The target was an STI1 domain-containing protein from Rotaria.

Target sequence: MEGYQQCTIGSSDDSEEVRKRALADPEIQQILGDPSMCLILDQMQNEPLAICEHLRNPVIAQKIQKLMNAGIIAIHLI

Starting nanobody, numbered sequentially along the chain like the target: EVQLVESGGGLVQAGGSLGLSCSASGLTDDYVTWGWYRQAPGKQREFVARIAWSGIIKYADTVKGRFTISRDNAKNTVYLQMNSLKPEDTAVYYCSSRELFREEYWGQGTLVTVSS

Folding the sequences together gives this model.
Amino acid sequence: MEGYQQCTIGSSDDSEEVRKRALADPEIQQILGDPSMCLILDQMQNEPLAICEHLRNPVIAQKIQKLMNAGIIAIHLI
Amino acid sequence: EVQLVESGGGLVQAGGSLGLSCSASGLTDDYVTWGWYRQAPGKQREFVARIAWSGIIKYADTVKGRFTISRDNAKNTVYLQMNSLKPEDTAVYYCSSRELFREEYWGQGTLVTVSS
């Protein structure tokens, strides 16, 4: 029965100022405006079971890591 | 605190059209995903339509081709144009908004009744 790990994704625990600065960063804006990434991020936000599968793609994982490092999102293994 | 107010609900004949709107106050950035959901009496709330911050749109299969979601970022408002309405579209319609990966907020709902 218990053979699948779940992840959750949410806002980073950083301040409003950190978030505002990150969202103004052109590199972050490019990631958030990329149609492929928009579909992936939307799915991850609404379907927690999809999170781990997307992270298996190294290009996607790298972009997700940039969003995490900037203080936009946090991913938690449940 | 984000607050959402829906408007535009009412009574309409089958085959008719109705436009809903939802305005948000308290949003802090432009990376907002808007959603419409509905709940008929005795049923679970179901997804109707969503428009992501990027402009990517998704619809429930039951409304494709009949409903159109749109938004006005300058007014912090989302719309749902409902055409070719059927009695099974009768429900309380809720809007939602969510800043990227933040808490989702919901309106109190607007009743749409479609009579035959």
């Amino acid at each position: 029965m218990e053979g699948y790990q779940q992840c959750t994704i949410g806002s980073s625990d950083d301040s409003e100022e950190v978030r505002k600065r990150a969202l103004a960063d052109p590199e972050i804006q490019q990631i958030l405006g990329d149609p492929s990434m928009c579909l992936i991020l939307d799915q991850m936000q609404n379907e927690p079971l999809a999170i781990c599968e997307h992270l298996r793609n190294p290009v996607i994982a790298q972009k997700i890591q940039k969003l995490m490092n900037a203080g936009i999102i946090a991913i938690h293994l449940i | 605190e984000v607050q959402l107010v829906e408007s535009g609900g009412g009574l309409v004949q089958a085959g008719g059209s109705l436009g809903l709107s939802c305005s948000a106050s308290g949003l802090t950035d432009d990376y907002v995903t808007w959603g419409w959901y509905r709940q008929a009496p005795g049923k679970q709330r179901e997804f109707v339509a969503r428009i992501a911050w990027s402009g990517i749109i998704k619809y429930a299969d039951t409304v494709k081709g009949r409903f159109t979601i749109s938004r006005d970022n300058a007014k912090n408002t989302v719309y749902l144009q409902m055409n070719s309405l059927k009695p099974e579209d009768t429900a309380v319609y809720y809007c939602s908004s969510r800043e990227l990966f933040r808490e989702e907020y919901w309106g109190q709902g607007t009743l749409v009744t479609v009579s035959s």

All structures and all effects of mutations described here were inferred from computed models, and none was measured.

## Mutant 1

E99A, in CDR3 of the nanobody, was predicted to weaken binding. The glutamate had only grazed target R19 and Q45, and the alanine did the same. Elsewhere, binder D29 lost its contact with target L23. These small differences did not clearly explain the result. The starting design remained the incumbent.

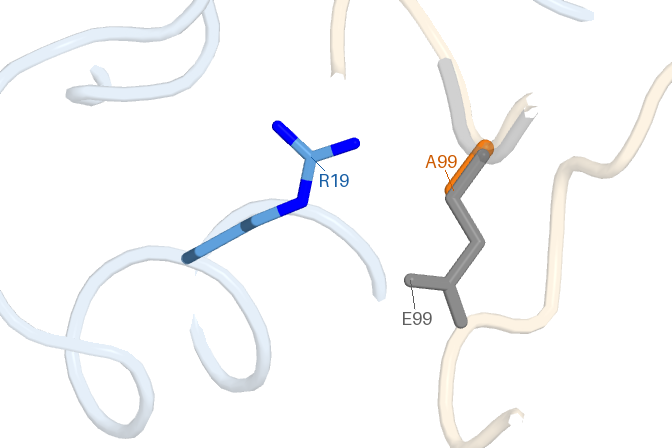
E99A beside target R19, with the old side chain in gray, the new one in orange and target residues in blue. Here and below, any dashes link polar atoms that lie close in one sampled model; the discussion ignores those that don't recur across predictions.

## Mutant 2

D29Y/Y31W, both in CDR1, gave a large predicted loss. In the incumbent, D29 formed a salt bridge with target R19 and touched target L23, while Y31 lay against target L23 and L32. The mutant could not be placed reliably on the target. Removing the charge that paired with the arginine, adding bulk, or both may have been responsible.

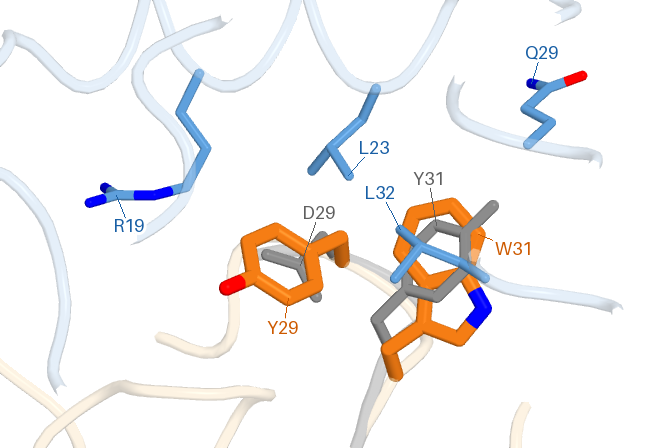
D29Y and Y31W with target R19, L23, Q29 and L32.

## Mutant 3

L100E was expected to reduce affinity sharply. This CDR3 leucine had rested against target L32 while its backbone hydrogen-bonded to target R19. With glutamate, no dependable binding mode emerged. The site probably needed a nonpolar side chain, since a carboxylate is costly to bury beside a leucine.

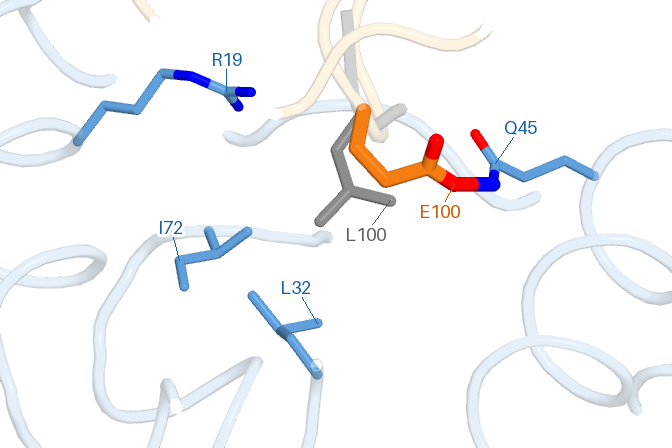
L100E with target R19, L32, Q45 and I72.

## Mutant 4

S54A, in CDR2, was predicted to strengthen binding. Serine and alanine both touched target C38, but new contacts appeared elsewhere: binder A52 met target D42, binder I56 reached target P35, and binder R98 hydrogen-bonded to the backbone of target Q45. Dropping a hydroxyl that had no partner on the target may have let the loop settle better against the helix. This mutant became the incumbent.

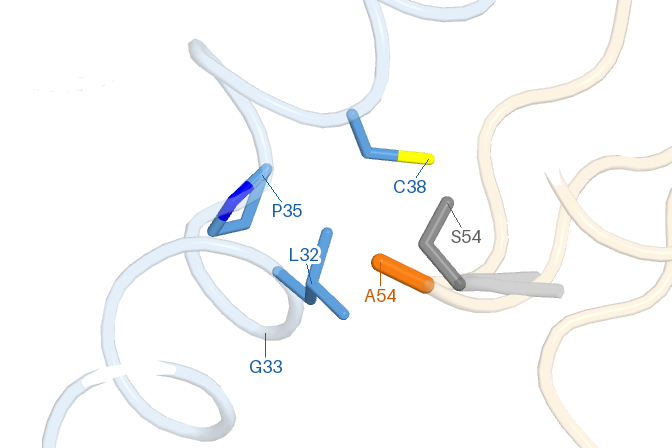
S54A with target L32, G33, P35 and C38.

## Mutant 5

A52N/L100W led to a large predicted loss. In CDR2, A52 had sat against target D42, whereas N52 only skimmed it and target C38. W100 kept the backbone hydrogen bond to target R19 and the contacts with target L32 and I72, adding L41, L67 and I73. However, the recently gained contacts of binder I56 and R98 disappeared. The bulky indole may have shifted the nanobody, though the asparagine could also have contributed.

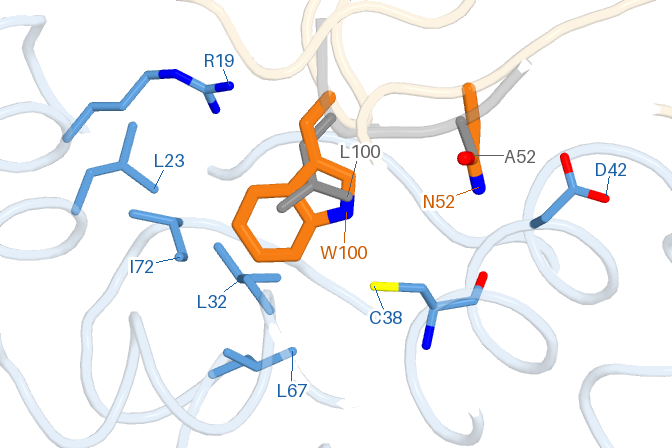
A52N and L100W with target R19, L23, L32, C38, D42, L67 and I72.

## Mutant 6

Y31I/I56L/F101Y was predicted to weaken binding greatly. I31 kept target L32 but lost L23, and L56 kept target L39 but lost P35 and C38. In CDR3, Y101 gained hydrogen bonds to the backbone of target L41 and Q45 but gave up the phenylalanine's main-chain pairing with target S11. Binder A52, R98 and L100 also lost contacts. The new hydrogen bonds apparently could not offset thinner packing across all three loops.

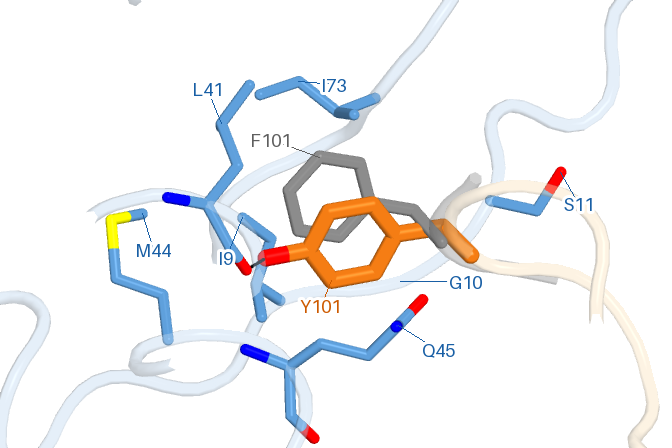
F101Y with target I9, G10, S11, L41, M44, Q45 and I73.

## Mutant 7

With D29Y/A52K, affinity was expected to fall steeply. Y29 lay against target R19 and L23 but could not reproduce the aspartate's salt bridge. K52 reached target C38 and formed a salt bridge with target D42, while binder R50 lost its own to that residue, so one cation merely replaced another. Binder R98 and L100 shed contacts too. Both D29Y mutants had now fared badly, which cast suspicion on that mutation without isolating it.

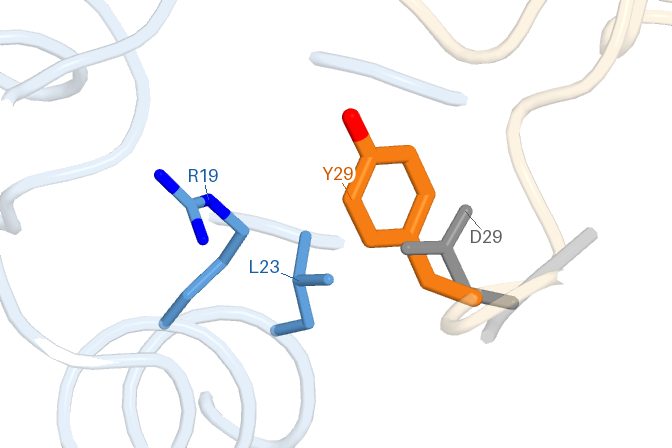
D29Y with target R19 and L23.

## Mutant 8

Y31T/A52Y/R102K produced a predicted gain. T31 kept the contact with target L23, released L32 and added a hydrogen bond to target R19. Where alanine had touched only target D42, Y52 spread over target C38, L39 and D42 and hydrogen-bonded to the aspartate. In CDR3, K102 preserved the arginine's salt bridge with target E16 and its closeness to the like-charged target R19.

Elsewhere, binder W53 gained packing against target L32, and binder R98 moved its hydrogen bond from target Q45 to N46. Binder R50 lost its salt bridge with target D42, and binder L100 left target I72. Tyrosine plausibly suited a helix face with both nonpolar and acidic groups, but no single mutation could be credited. All three were carried into the new incumbent.

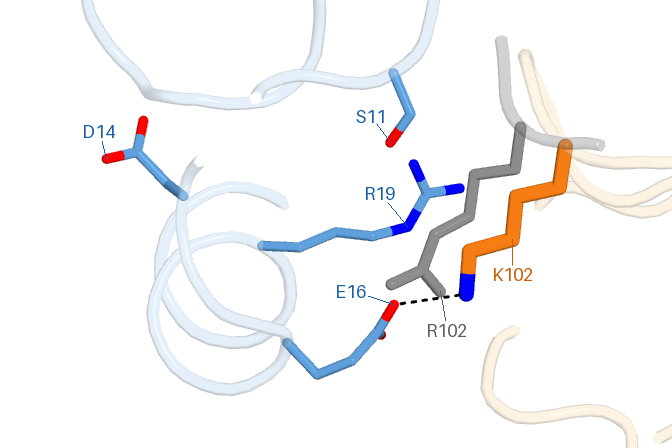
R102K with target S11, D14, E16 and R19.

## Mutant 9

D30S left predicted binding essentially unchanged. Neither side chain at this CDR1 position made a persistent contact with the target, which fitted the neutral result. Binder L100 lost its contact with target L32 at no evident cost. The incumbent was retained.

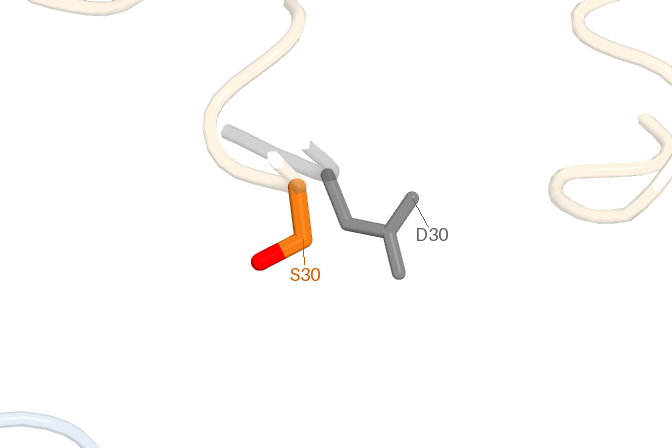
D30S, with no target residue near enough to be drawn.

## Mutant 10

A predicted loss followed W53Y/I56Y/K58F, all in CDR2. Y53 kept the tryptophan's hydrogen bond to the backbone of target L32 and its packing against L32 and C38, but did not reach L41. Y56 still touched target P35 and C38, trading L39 for a hydrogen bond to the backbone of target G33, a residue that binder A54 no longer touched. K58 had only brushed target L39, and F58 made no lasting contact. Poorer coverage of the target's leucines was a plausible cause.

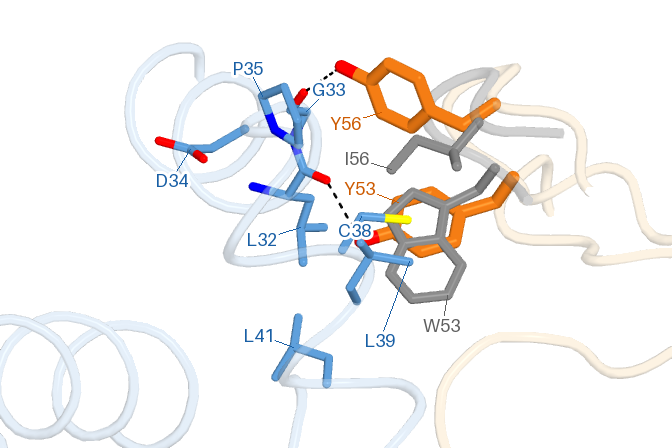
W53Y and I56Y with target L32, G33, D34, P35, C38, L39 and L41.

## Mutant 11

E99Y/L100I/F101I was expected to reduce affinity substantially. Y99, like the glutamate, stayed at the fringe of target R19. I100 and I101 each lost contact with target L41, and I101 exchanged a backbone hydrogen bond to target Q45 for main-chain pairing with target S11. In CDR1, binder D29 lost its salt bridge and T31 its hydrogen bond, both to target R19. Reshaping CDR3 thus seemed to disturb a neighboring loop's hold on that arginine.

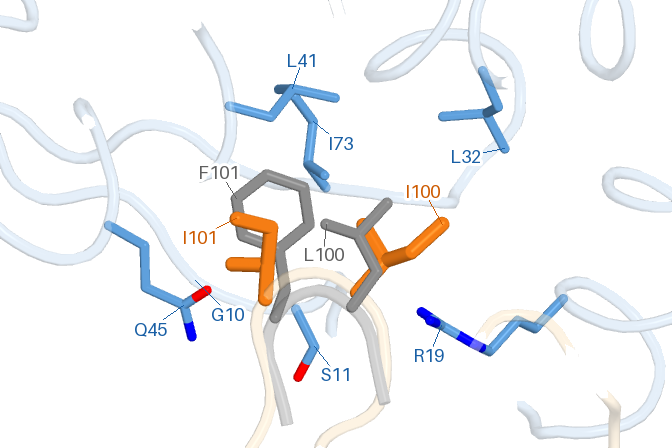
L100I and F101I with target G10, S11, R19, L32, L41, Q45 and I73.

## Mutant 12

T28D/L100I was predicted to weaken binding. In CDR1, T28 had lightly touched target E16 and K20, and D28 put a negative charge near the glutamate. I100 kept the backbone hydrogen bond to target R19 but lost the leucine's packing against target L32 and L41. Binder T31 again lost its hydrogen bond to target R19. Charge repulsion and a poorer fit of the beta-branched isoleucine were both possible causes.

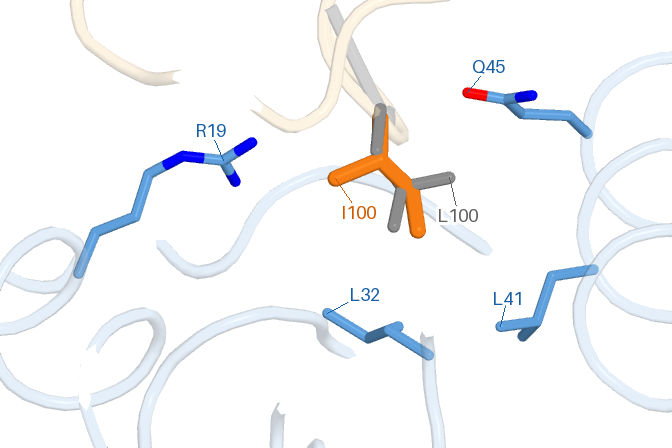
L100I with target R19, L32, L41 and Q45.

## Mutant 13

D30S/F101V was expected to enhance affinity. Position 30 still had no stable contact. V101 gave up the phenylalanine's packing against target L41 and Q45 but kept target I9, G10, I73 and the backbone hydrogen bond to Q45. It also added packing and a backbone hydrogen bond with target S11. Binder L100 shifted from target L32 to I73.

Since D30S alone had been neutral in the same background, F101V was the likely source of the predicted gain. The compact valine may have let CDR3 lie closer along the target's I9 to S11 strand. Both mutations passed into the new incumbent.

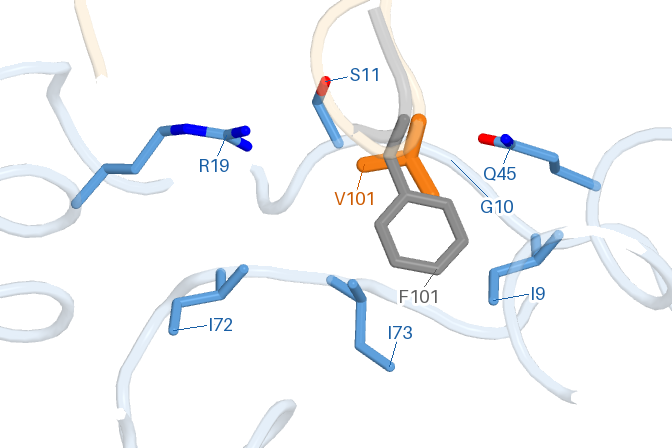
F101V with target I9, G10, S11, R19, Q45, I72 and I73.

## Mutant 14

D29S/Y52S/K102R brought a large predicted loss, and the modelled complex was too uncertain to read. The serines removed the carboxylate that had paired with target R19 and the ring that had covered target C38, L39 and D42. Arginine at 102 had formed the same salt bridge as lysine with target E16 in earlier designs, so the serines were the likelier causes.

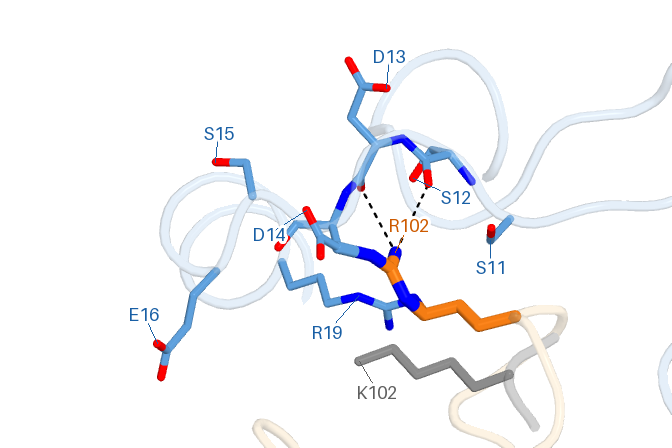
K102R with target S11, S12, D13, D14, S15, E16 and R19.

## Mutant 15

T31Y/L100N was predicted to weaken binding severely and yielded no trustworthy arrangement of the two proteins. T31 had hydrogen-bonded to target R19 and touched L23, while L100 had nestled against target L41 and I73. Tyrosine at 31 had been accommodated in the starting design, so a polar amide at the leucine's nonpolar site was the stronger suspect.

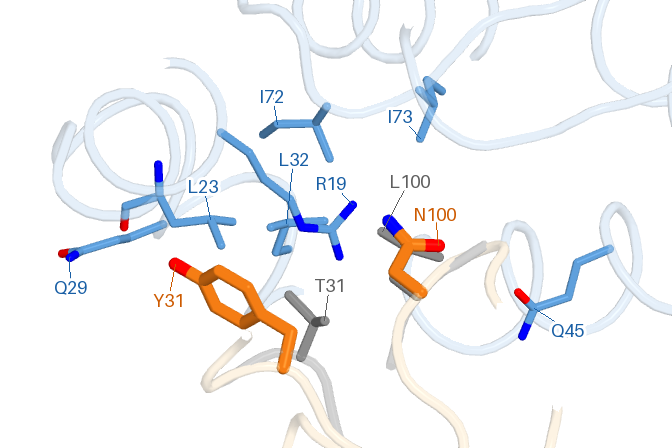
T31Y and L100N, laid onto the incumbent's pose, with target R19, L23, Q29, L32, Q45, I72 and I73.

## Mutant 16

For D29T/L100F, the predicted loss was large. T29 still touched target L23 and removed a like-charge approach to target E16, but forfeited the salt bridge with target R19. F100 added target L32 and I72 to the leucine's contacts, yet lost the backbone hydrogen bond to target R19. Binder T31 left target L23, Y52 lost its hydrogen bond to target D42, and V101 lost its backbone bond to target S11. Wider nonpolar contact apparently did not compensate for the missing polar interactions.

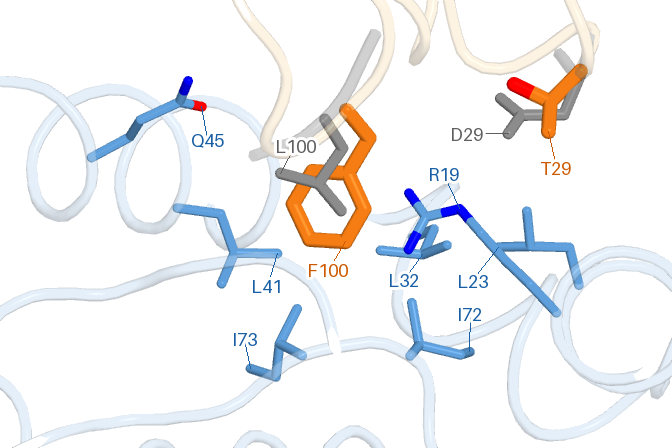
D29T and L100F with target R19, L23, L32, L41, Q45, I72 and I73.

## Mutant 17

T28N/L100E was expected to reduce affinity markedly, and the nanobody's position could not be assigned with confidence. T28 had been peripheral, near target E16 and K20, whereas L100 had lain against target L41 and I73. L100E alone had caused a similar result in the starting design, so a charge at this nonpolar site was probably enough to explain it.

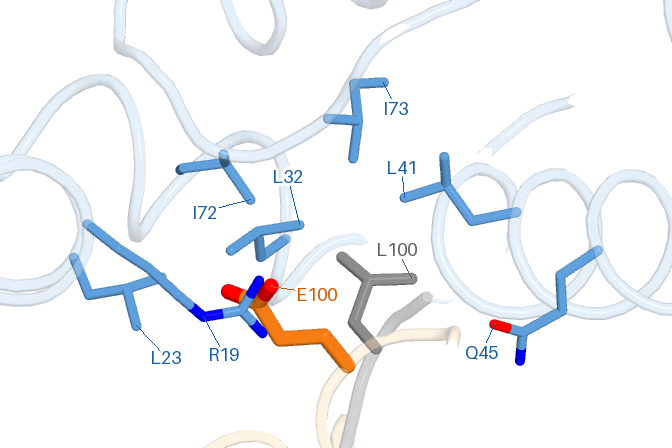
L100E, laid onto the incumbent's pose, with target R19, L23, L32, L41, Q45, I72 and I73.

## Mutant 18

T28S/E99D was predicted to weaken binding greatly, leaving no reliable model of the complex. Both mutations were conservative, and the original residues had made only glancing contacts, T28 with target E16 and K20 and E99 with target R19. The contacts did not explain the outcome. Every mutant that replaced E99 had lost ground, suggesting a possible role in shaping CDR3.

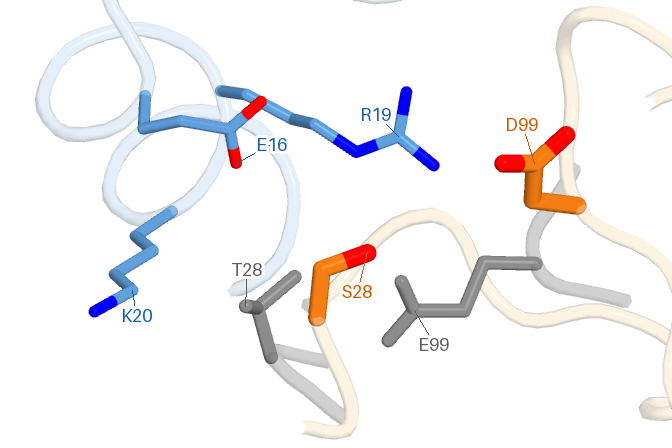
T28S and E99D, laid onto the incumbent's pose, with target E16, R19 and K20.

## Mutant 19

D29E/T31D gave a large predicted loss, with no well-defined binding mode. Both original residues had engaged target R19 and L23. Glutamate kept the charge at 29 but lengthened its reach, and aspartate at 31 added another charge beside a target leucine. With target E16 also nearby, the loop may have become too acidic or lost the geometry needed to hold the arginine.

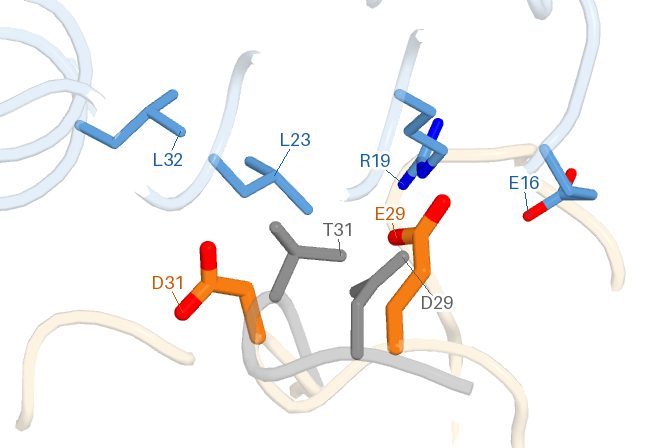
D29E and T31D, laid onto the incumbent's pose, with target E16, R19, L23 and L32.

## What the target wanted from a binder

The best design was mutant 13, which carried D30S/Y31T/A52Y/S54A/F101V/R102K relative to the start. Its interface was modelled with confidence, and it was predicted to bind far more strongly than the starting nanobody.

Final sequence: EVQLVESGGGLVQAGGSLGLSCSASGLTDSTVTWGWYRQAPGKQREFVARIYWAGIIKYADTVKGRFTISRDNAKNTVYLQMNSLKPEDTAVYYCSSRELVKEEYWGQGTLVTVSS

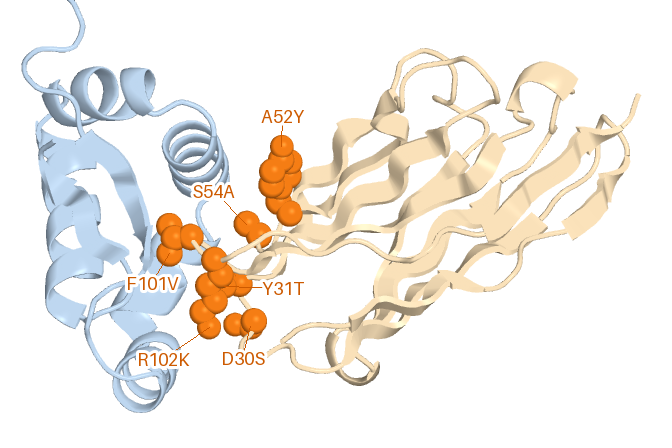
The final complex, with the target in pale blue, the binder in pale orange and the side chains changed from the start as orange spheres.

The predictions favored surrounding target R19 with a short acidic side chain at binder position 29, a small hydroxyl-bearing one at 31 and the backbone of residue 100. A cation at binder 102 paired with target E16. Every mutant that replaced D29 fared far worse, although that position was never changed alone.

In CDR2, they favored largely nonpolar cover for the target surface from L32 to D42: tyrosine at 52, which also hydrogen-bonded to target D42, tryptophan at 53, alanine at 54 and isoleucine at 56. In CDR3, they favored leucine at 100 against target L41 and I73, and valine at 101 along the target's strand, with binder R98 reaching target Q45 and N46. Binder position 30 accepted either aspartate or serine.

The predictions argued most clearly against a negative charge at binder 100, and mutants with polar, aromatic or beta-branched residues there also lost, though always alongside other mutations. They likewise discouraged replacing binder E99 despite its slight contact, and gaining extra packing at the expense of the polar interactions with target R19.